# Binding an acyl carrier protein: nonpolar patches among carboxylates

A surface that mixes nonpolar side chains with carboxylates poses a problem for any binder, because the former readily shed their water while the latter do so at a cost. The helices and loops at this site on an acyl carrier protein from Microbacteriaceae form such a surface. All structures and binding effects described here come from computation, with none measured by experiment.

The target: MKTIVPTSEHIASWIISRVAAYGEIDPGTFTVDTSLADLGFNSVYALTLCGDIEDAYDIDVDPTIIWDHPTIRGLASAVHEKIGHV

The starting design, a 72-residue minibinder: SKKSREILVKILKDILKQMGADEKIPEVEEAEDPEELLELFEELIGDYLKDPKKKELRDKAYNRFKKLLFKD

Folding the sequences together gives this model.
Amino acid sequence: MKTIVPTSEHIASWIISRVAAYGEIDPGTFTVDTSLADLGFNSVYALTLCGDIEDAYDIDVDPTIIWDHPTIRGLASAVHEKIGHV
Amino acid sequence: SKKSREILVKILKDILKQMGADEKIPEVEEAEDPEELLELFEELIGDYLKDPKKKELRDKAYNRFKKLLFKD
């Protein structure tokens, strides 16, 4: 029996809230397609975000996931795949 | 693990470049002792993210860096 797995859209919304909190920026000023680098996120922010993802979704996430998926949309899809891969 | 250390070394170099402290890059490249890398990271985030409002961000990043250094 499957447990409820968050959708990629739910994960993206959660990541939006974390990004907005880290950067102290209004979530209405960027989209899921905005590059994290364009928001001023450096490797320190990537480490923190990666750790928050691991804690929230109980998965093992290599920091390279942020470089491989530099937008919130792509990152959320990658996280979703790690959680629900069957 | 050795792969995780290589990733963390790249992270340290990225931070140094962003801060304009490229002269310290050889120190990162020469440090293979995990404790040395951790001390360098702590110093960097303390010097360049000094904003008191960013304390939680710095603490989380430090703990994550440390976890990855000693992860199997």

Each trial edits the baseline, meaning the best design so far, and is compared with it. Edited positions always belong to the binder.

## Helix 1 and the target's W67

Trial 1 changes I to F at position 11, in the binder's first helix, where isoleucine lies against the target's S43, L47 and W67. The predicted effect on binding is essentially nil. The ring keeps those partners and reaches the target's P63, apparently to no advantage, and the baseline stands.

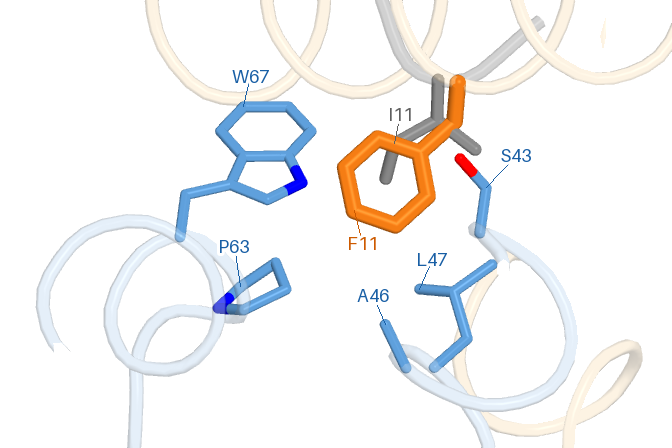
I to F at position 11 near the target's S43, L47, P63 and W67, with the old side chain gray, the new one orange and target residues blue. Dashes in these pictures mark polar contacts in a single prediction; only those that persist from model to model count as bonds in the text.

Trial 2 changes I to V at position 11, shortening the side chain that meets those same target residues. The variant is predicted to bind about equally well. Valine keeps the target's S43 and W67 but loses L47. The position seems to accept nonpolar residues of several sizes, and isoleucine stays.

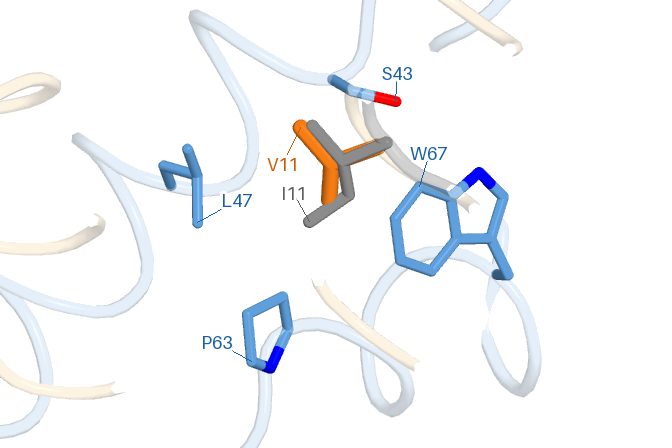
I to V at position 11, with the target's S43, L47, P63 and W67.

## Helix 4 and the loop before it

Trial 3 changes R to F at position 64, in helix 4, where arginine rests on the target's L47 and forms a salt bridge with E54. The computed verdict is a gain. Phenylalanine gives up the bridge but spreads across the target's L47, C50, G51, E54 and P63. Glycine has no side chain, so G51 probably leaves room for a ring to cover this largely nonpolar patch. The variant becomes the baseline.

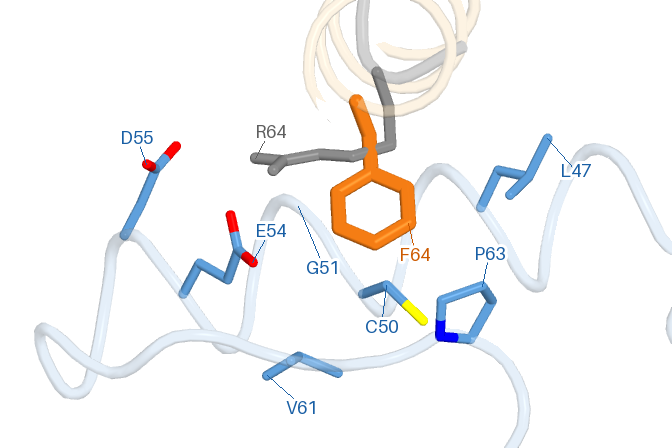
R to F at position 64, with the target's L47, C50, G51, E54 and P63.

Trial 4 changes L to I at position 49, a loop residue touching the target's V44 and Y45. With this edit, predicted affinity holds steady. Isoleucine meets the same partners, suggesting that branching matters little here, and leucine is retained.

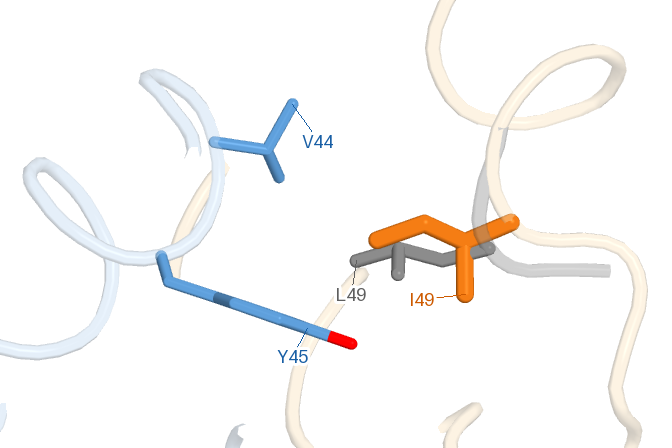
L to I at position 49, with the target's V44 and Y45.

Trial 5 combines F to Y at position 64, K to R at position 67 and K to R at position 71. The phenylalanine covers the patch around the target's G51, the first lysine pairs with the target's E54 and D60, and the second grazes D60. Together the edits improve predicted binding.

Tyrosine keeps the ring contacts and adds a hydrogen bond to the target's V61 backbone. The binder's R67 bridges to the target's E54 and D55, and its R71 to E54 and D60. Arginine's broad charged group plausibly suits these clustered carboxylates, though no edit can be credited alone. All three enter the baseline.

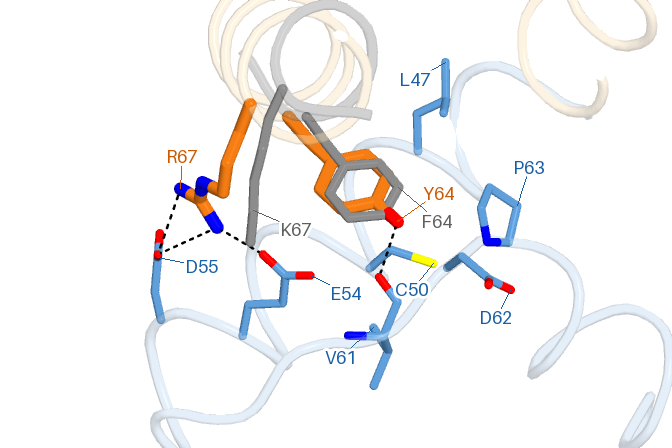
F to Y at position 64 and K to R at position 67, with the target's L47, C50, E54, D55 and V61.

## Along the target's S43 to T48

Trial 6 combines K to Y at position 3, Q to E at position 18 and L to I at position 57. The lysine and glutamine only brush the target's D62 and N42, respectively, while the leucine, in helix 4, contacts its Y22, Y45 and T48. The variant is expected to bind better.

Tyrosine forms a hydrogen bond with the target's D62, glutamate bonds to both the side chain and backbone of S43, and isoleucine preserves leucine's contacts. The new polar bonds may explain the gain, but their shares are unknown. All three edits are carried forward.

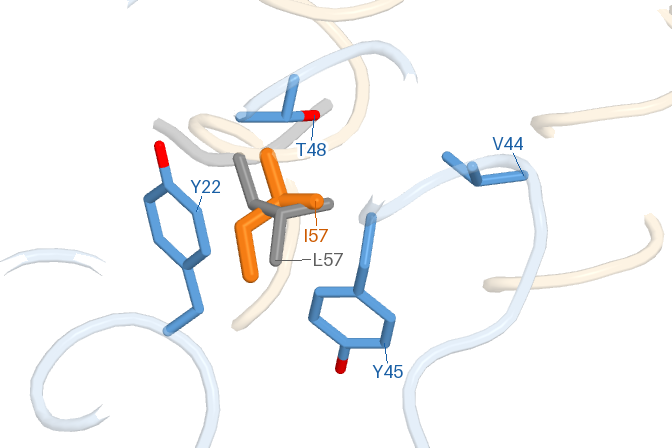
L to I at position 57, with the target's Y22, V44, Y45 and T48.

Trial 7 combines A to S at position 61, Y to R at position 64 and R to F at position 67. The alanine lightly touches the target's V44, L47 and T48, the tyrosine covers the G51 patch, and the arginine pairs with E54 and D55. The computed verdict is a large loss.

Serine adds no contact. The new arginine bonds to the target's E54 and V61 but leaves much of the patch uncovered, while phenylalanine scarcely reaches E54. The binder's E18 also loses its hydrogen bonds. Ring and charge appear not to be interchangeable, and the baseline stands.

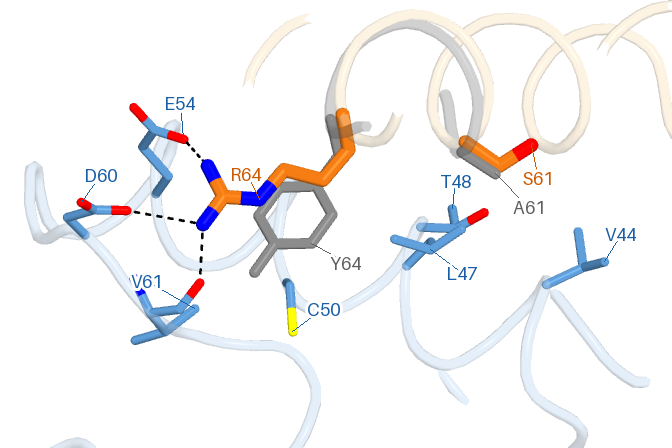
Y to R at position 64 and A to S at position 61, with the target's V44, L47, T48, C50 and E54.

Trial 8 changes D to T at position 14, in helix 1, where aspartate now makes only glancing contact with the target's S43 and W67. With this edit, predicted affinity rises. Threonine settles against W67, and the binder's A61 gains a backbone hydrogen bond to the target's T48. A small, uncharged side chain with a methyl group probably suits the indole ring better than a carboxylate does. This becomes the baseline.

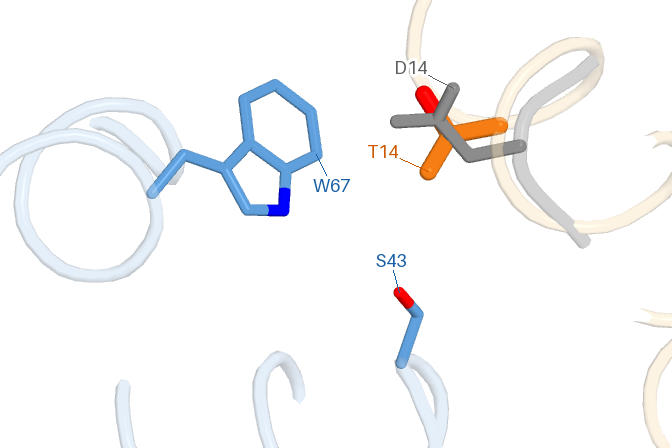
D to T at position 14, with the target's S43 and W67.

Trial 9 changes A to L at position 61, whose backbone makes that bond to the target's T48. The edit sharply reduces predicted binding and is dropped. Leucine touches the target's V44, L47 and T48, but the binder's I45 loses V44, its Y48 loses N42, and its I57 loses a backbone bond to T48. The added bulk probably wedges the surfaces apart.

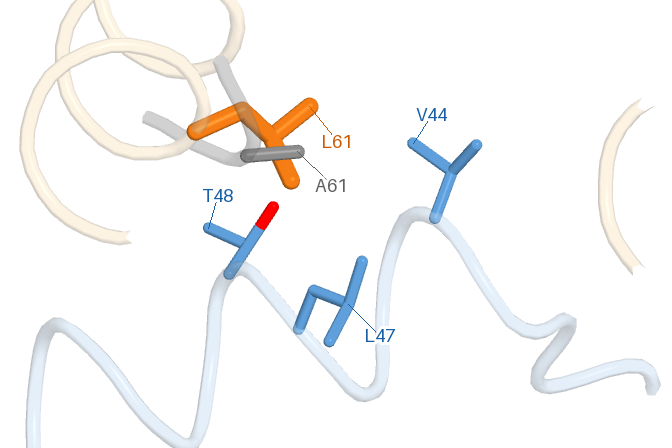
A to L at position 61, with the target's V44, L47 and T48.

Trial 10 combines L to N at position 49, I to M at position 57 and R to N at position 67. The old residues contact, in turn, the target's V44 and Y45; Y22, Y45 and T48; and E54 and D55. The variant is predicted to bind far worse and is set aside.

Methionine keeps isoleucine's partners, but N49 of the binder hardly touches the target and its N67 has no lasting contact. Lost nonpolar cover and lost salt bridges are both plausible causes.

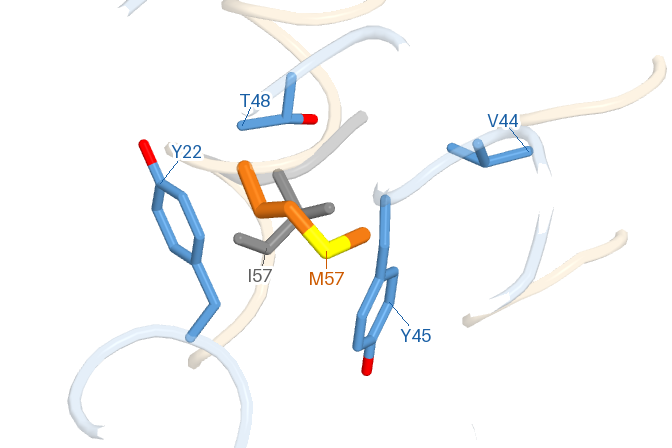
I to M at position 57, with the target's Y22, V44, Y45 and T48.

## The target's acidic cluster and adjoining loop

Trial 11 combines S to N at position 4, L to F at position 68 and D to N at position 72. Only the leucine has a steady partner, the target's P63. The computed verdict is neutral, leaving the baseline in place. Phenylalanine keeps P63 and adds D62, while neither asparagine engages the target. A larger nonpolar group seems tolerated here.

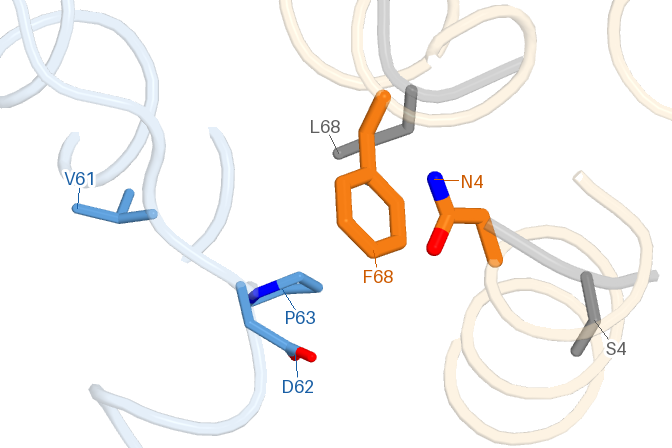
L to F at position 68 and S to N at position 4, with the target's V61, D62 and P63.

Trial 12 combines E to A at position 6, Y to A at position 48 and Y to F at position 64. The glutamate has no regular partner, the first tyrosine leans on the target's N42, and the second covers the G51 patch and bonds to V61. Predicted affinity stays level, and the baseline holds.

The binder's A6 remains unengaged, its A48 makes a backbone hydrogen bond to the target's N42, and its F64 covers the patch without bonding to V61. The ring probably matters more than its hydroxyl, although the companion edits could mask a small cost.

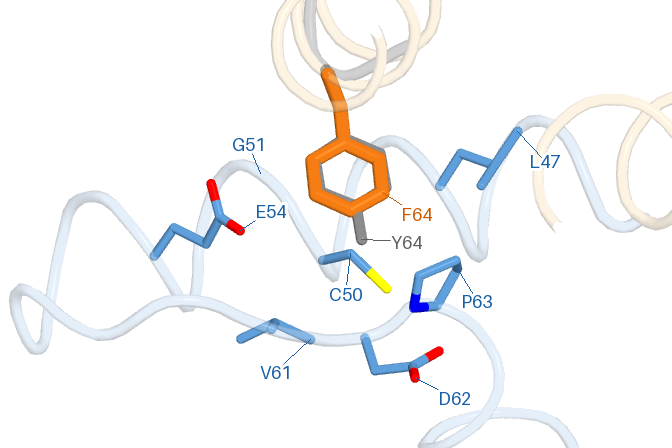
Y to F at position 64, with the target's L47, C50, G51, E54, V61 and P63.

Trial 13 changes R to F at position 67 alone, replacing the partner of the target's E54 and D55. The edit reduces predicted binding and is discarded. Phenylalanine only skims E54 and cannot form salt bridges, which likely explains the loss. The drop is smaller than in trial 7, suggesting that the other edits there added to the cost.

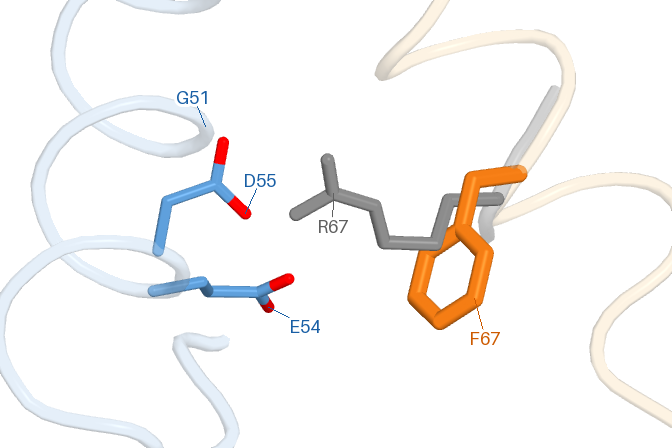
R to F at position 67, with the target's G51, E54 and D55.

Trial 14 combines Y to R at position 3, Y to A at position 48 and R to K at position 67. The first tyrosine now just brushes the target's D62, the second touches N42, and the arginine bridges to E54 and D55. The variant is expected to bind about equally well and is not adopted.

The new arginine pairs with the target's D62, alanine again bonds to N42 through its backbone, and lysine keeps both bridges. Either positive residue appears to serve at position 67.

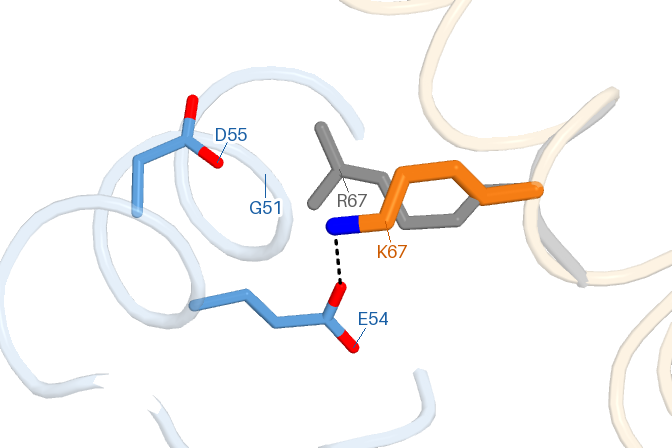
R to K at position 67, with the target's G51, E54 and D55.

## The flanks of the interface

Trial 15 combines Y to N at position 3, E to P at position 18 and I to T at position 57. The tyrosine grazes the target's D62, the glutamate bonds to S43, and the isoleucine meets Y22, Y45 and T48. The computed verdict is a heavy loss, so the baseline remains.

Neither asparagine nor proline holds a target contact, and threonine loses Y22. Proline may also distort helix 1, since it lacks a backbone NH. These effects cannot be separated.

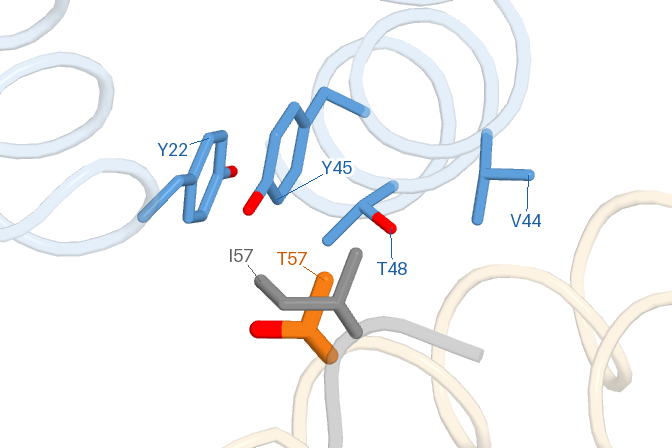
I to T at position 57, with the target's Y22, V44, Y45 and T48.

Trial 16 changes L to H at position 68, where helix 4 rests against the target's P63. Predicted affinity falls, and leucine stays. Histidine leaves P63 and forms a hydrogen bond with the target's E54, while the binder's R71 loses its salt bridge there. Since phenylalanine was tolerated, polarity is a likelier cause than size: histidine seems to compete with a neighbor for the carboxylate.

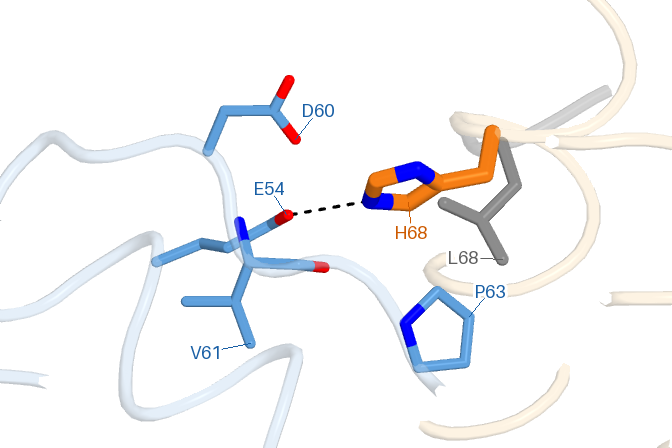
L to H at position 68, with the target's E54, D60, V61 and P63.

Trial 17 tries L to I at position 49 on the present baseline, where leucine still touches the target's V44 and Y45. The edit does essentially nothing to predicted binding. Isoleucine again keeps both partners, so the isomers appear equivalent, and the baseline is unchanged.

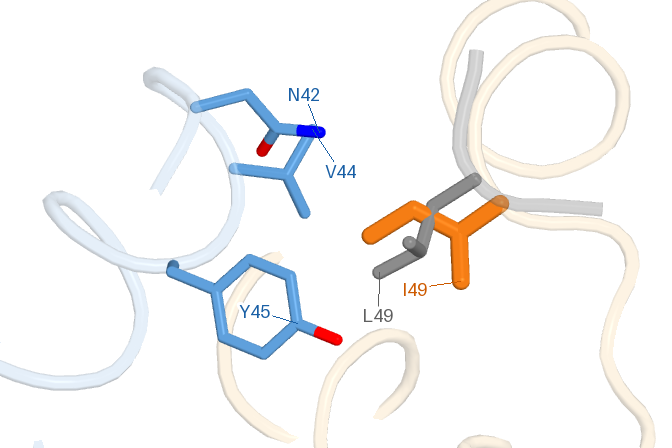
L to I at position 49, with the target's N42, V44 and Y45.

Trial 18 combines T to S at position 14, I to T at position 57 and R to E at position 67. The old residues contact, in turn, the target's W67; Y22, Y45 and T48; and E54 and D55. The variant is predicted to bind much worse and is not kept.

Serine trades the target's W67 for a hydrogen bond to S43, threonine again loses Y22, and glutamate puts negative charge beside E54. Repulsion and reduced packing probably both contribute.

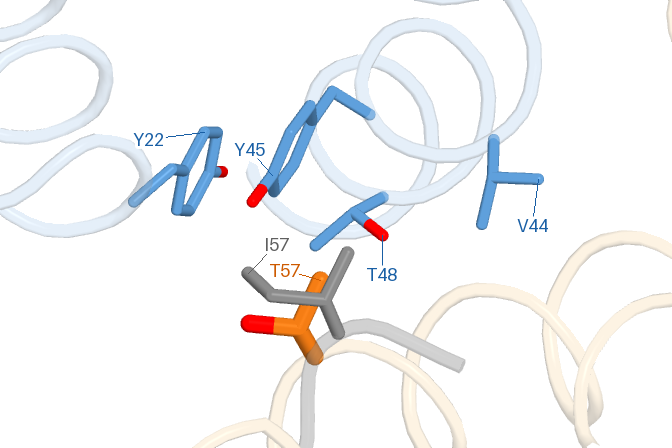
I to T at position 57, with the target's Y22, V44, Y45 and T48.

## The interface as a whole

The best design is the baseline from trial 8, carrying the binder's Y3, T14, E18, I57, Y64, R67 and R71. It is predicted to bind far better than the start, with a confidently modelled interface.

Its sequence: SKYSREILVKILKTILKEMGADEKIPEVEEAEDPEELLELFEELIGDYLKDPKKKEIRDKAYNYFKRLLFRD

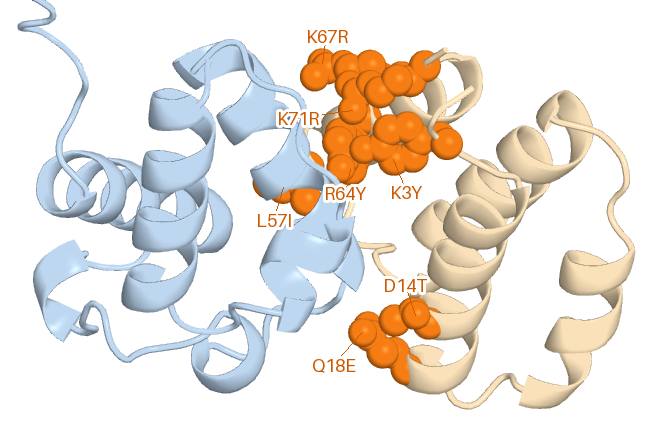
The final complex, with the target pale blue, the binder pale orange and side chains that differ from the start as orange spheres.

The predictions favor a binder whose helix 4 carries an aromatic ring at position 64, over the target's L47, C50 and G51, and arginine or lysine at position 67, facing E54 and D55. Arginine at position 71 extends that pairing to D60. Position 61 is best left as alanine, apparently allowing close approach to the target's T48.

Around these, the favored designs keep nonpolar side chains at position 11 near the target's L47, position 49 on V44 and Y45, position 57 on Y22 and Y45, and position 68 on P63. In helix 1, threonine at position 14 suits the target's W67, and glutamate at position 18 bonds to S43, though its benefit was never isolated.

Single edits argue against bulk at position 61, loss of positive charge at position 67 and histidine at position 68. Combined edits also cast doubt on proline at position 18, small polar residues at positions 49 and 57, and a carboxylate facing the target's E54.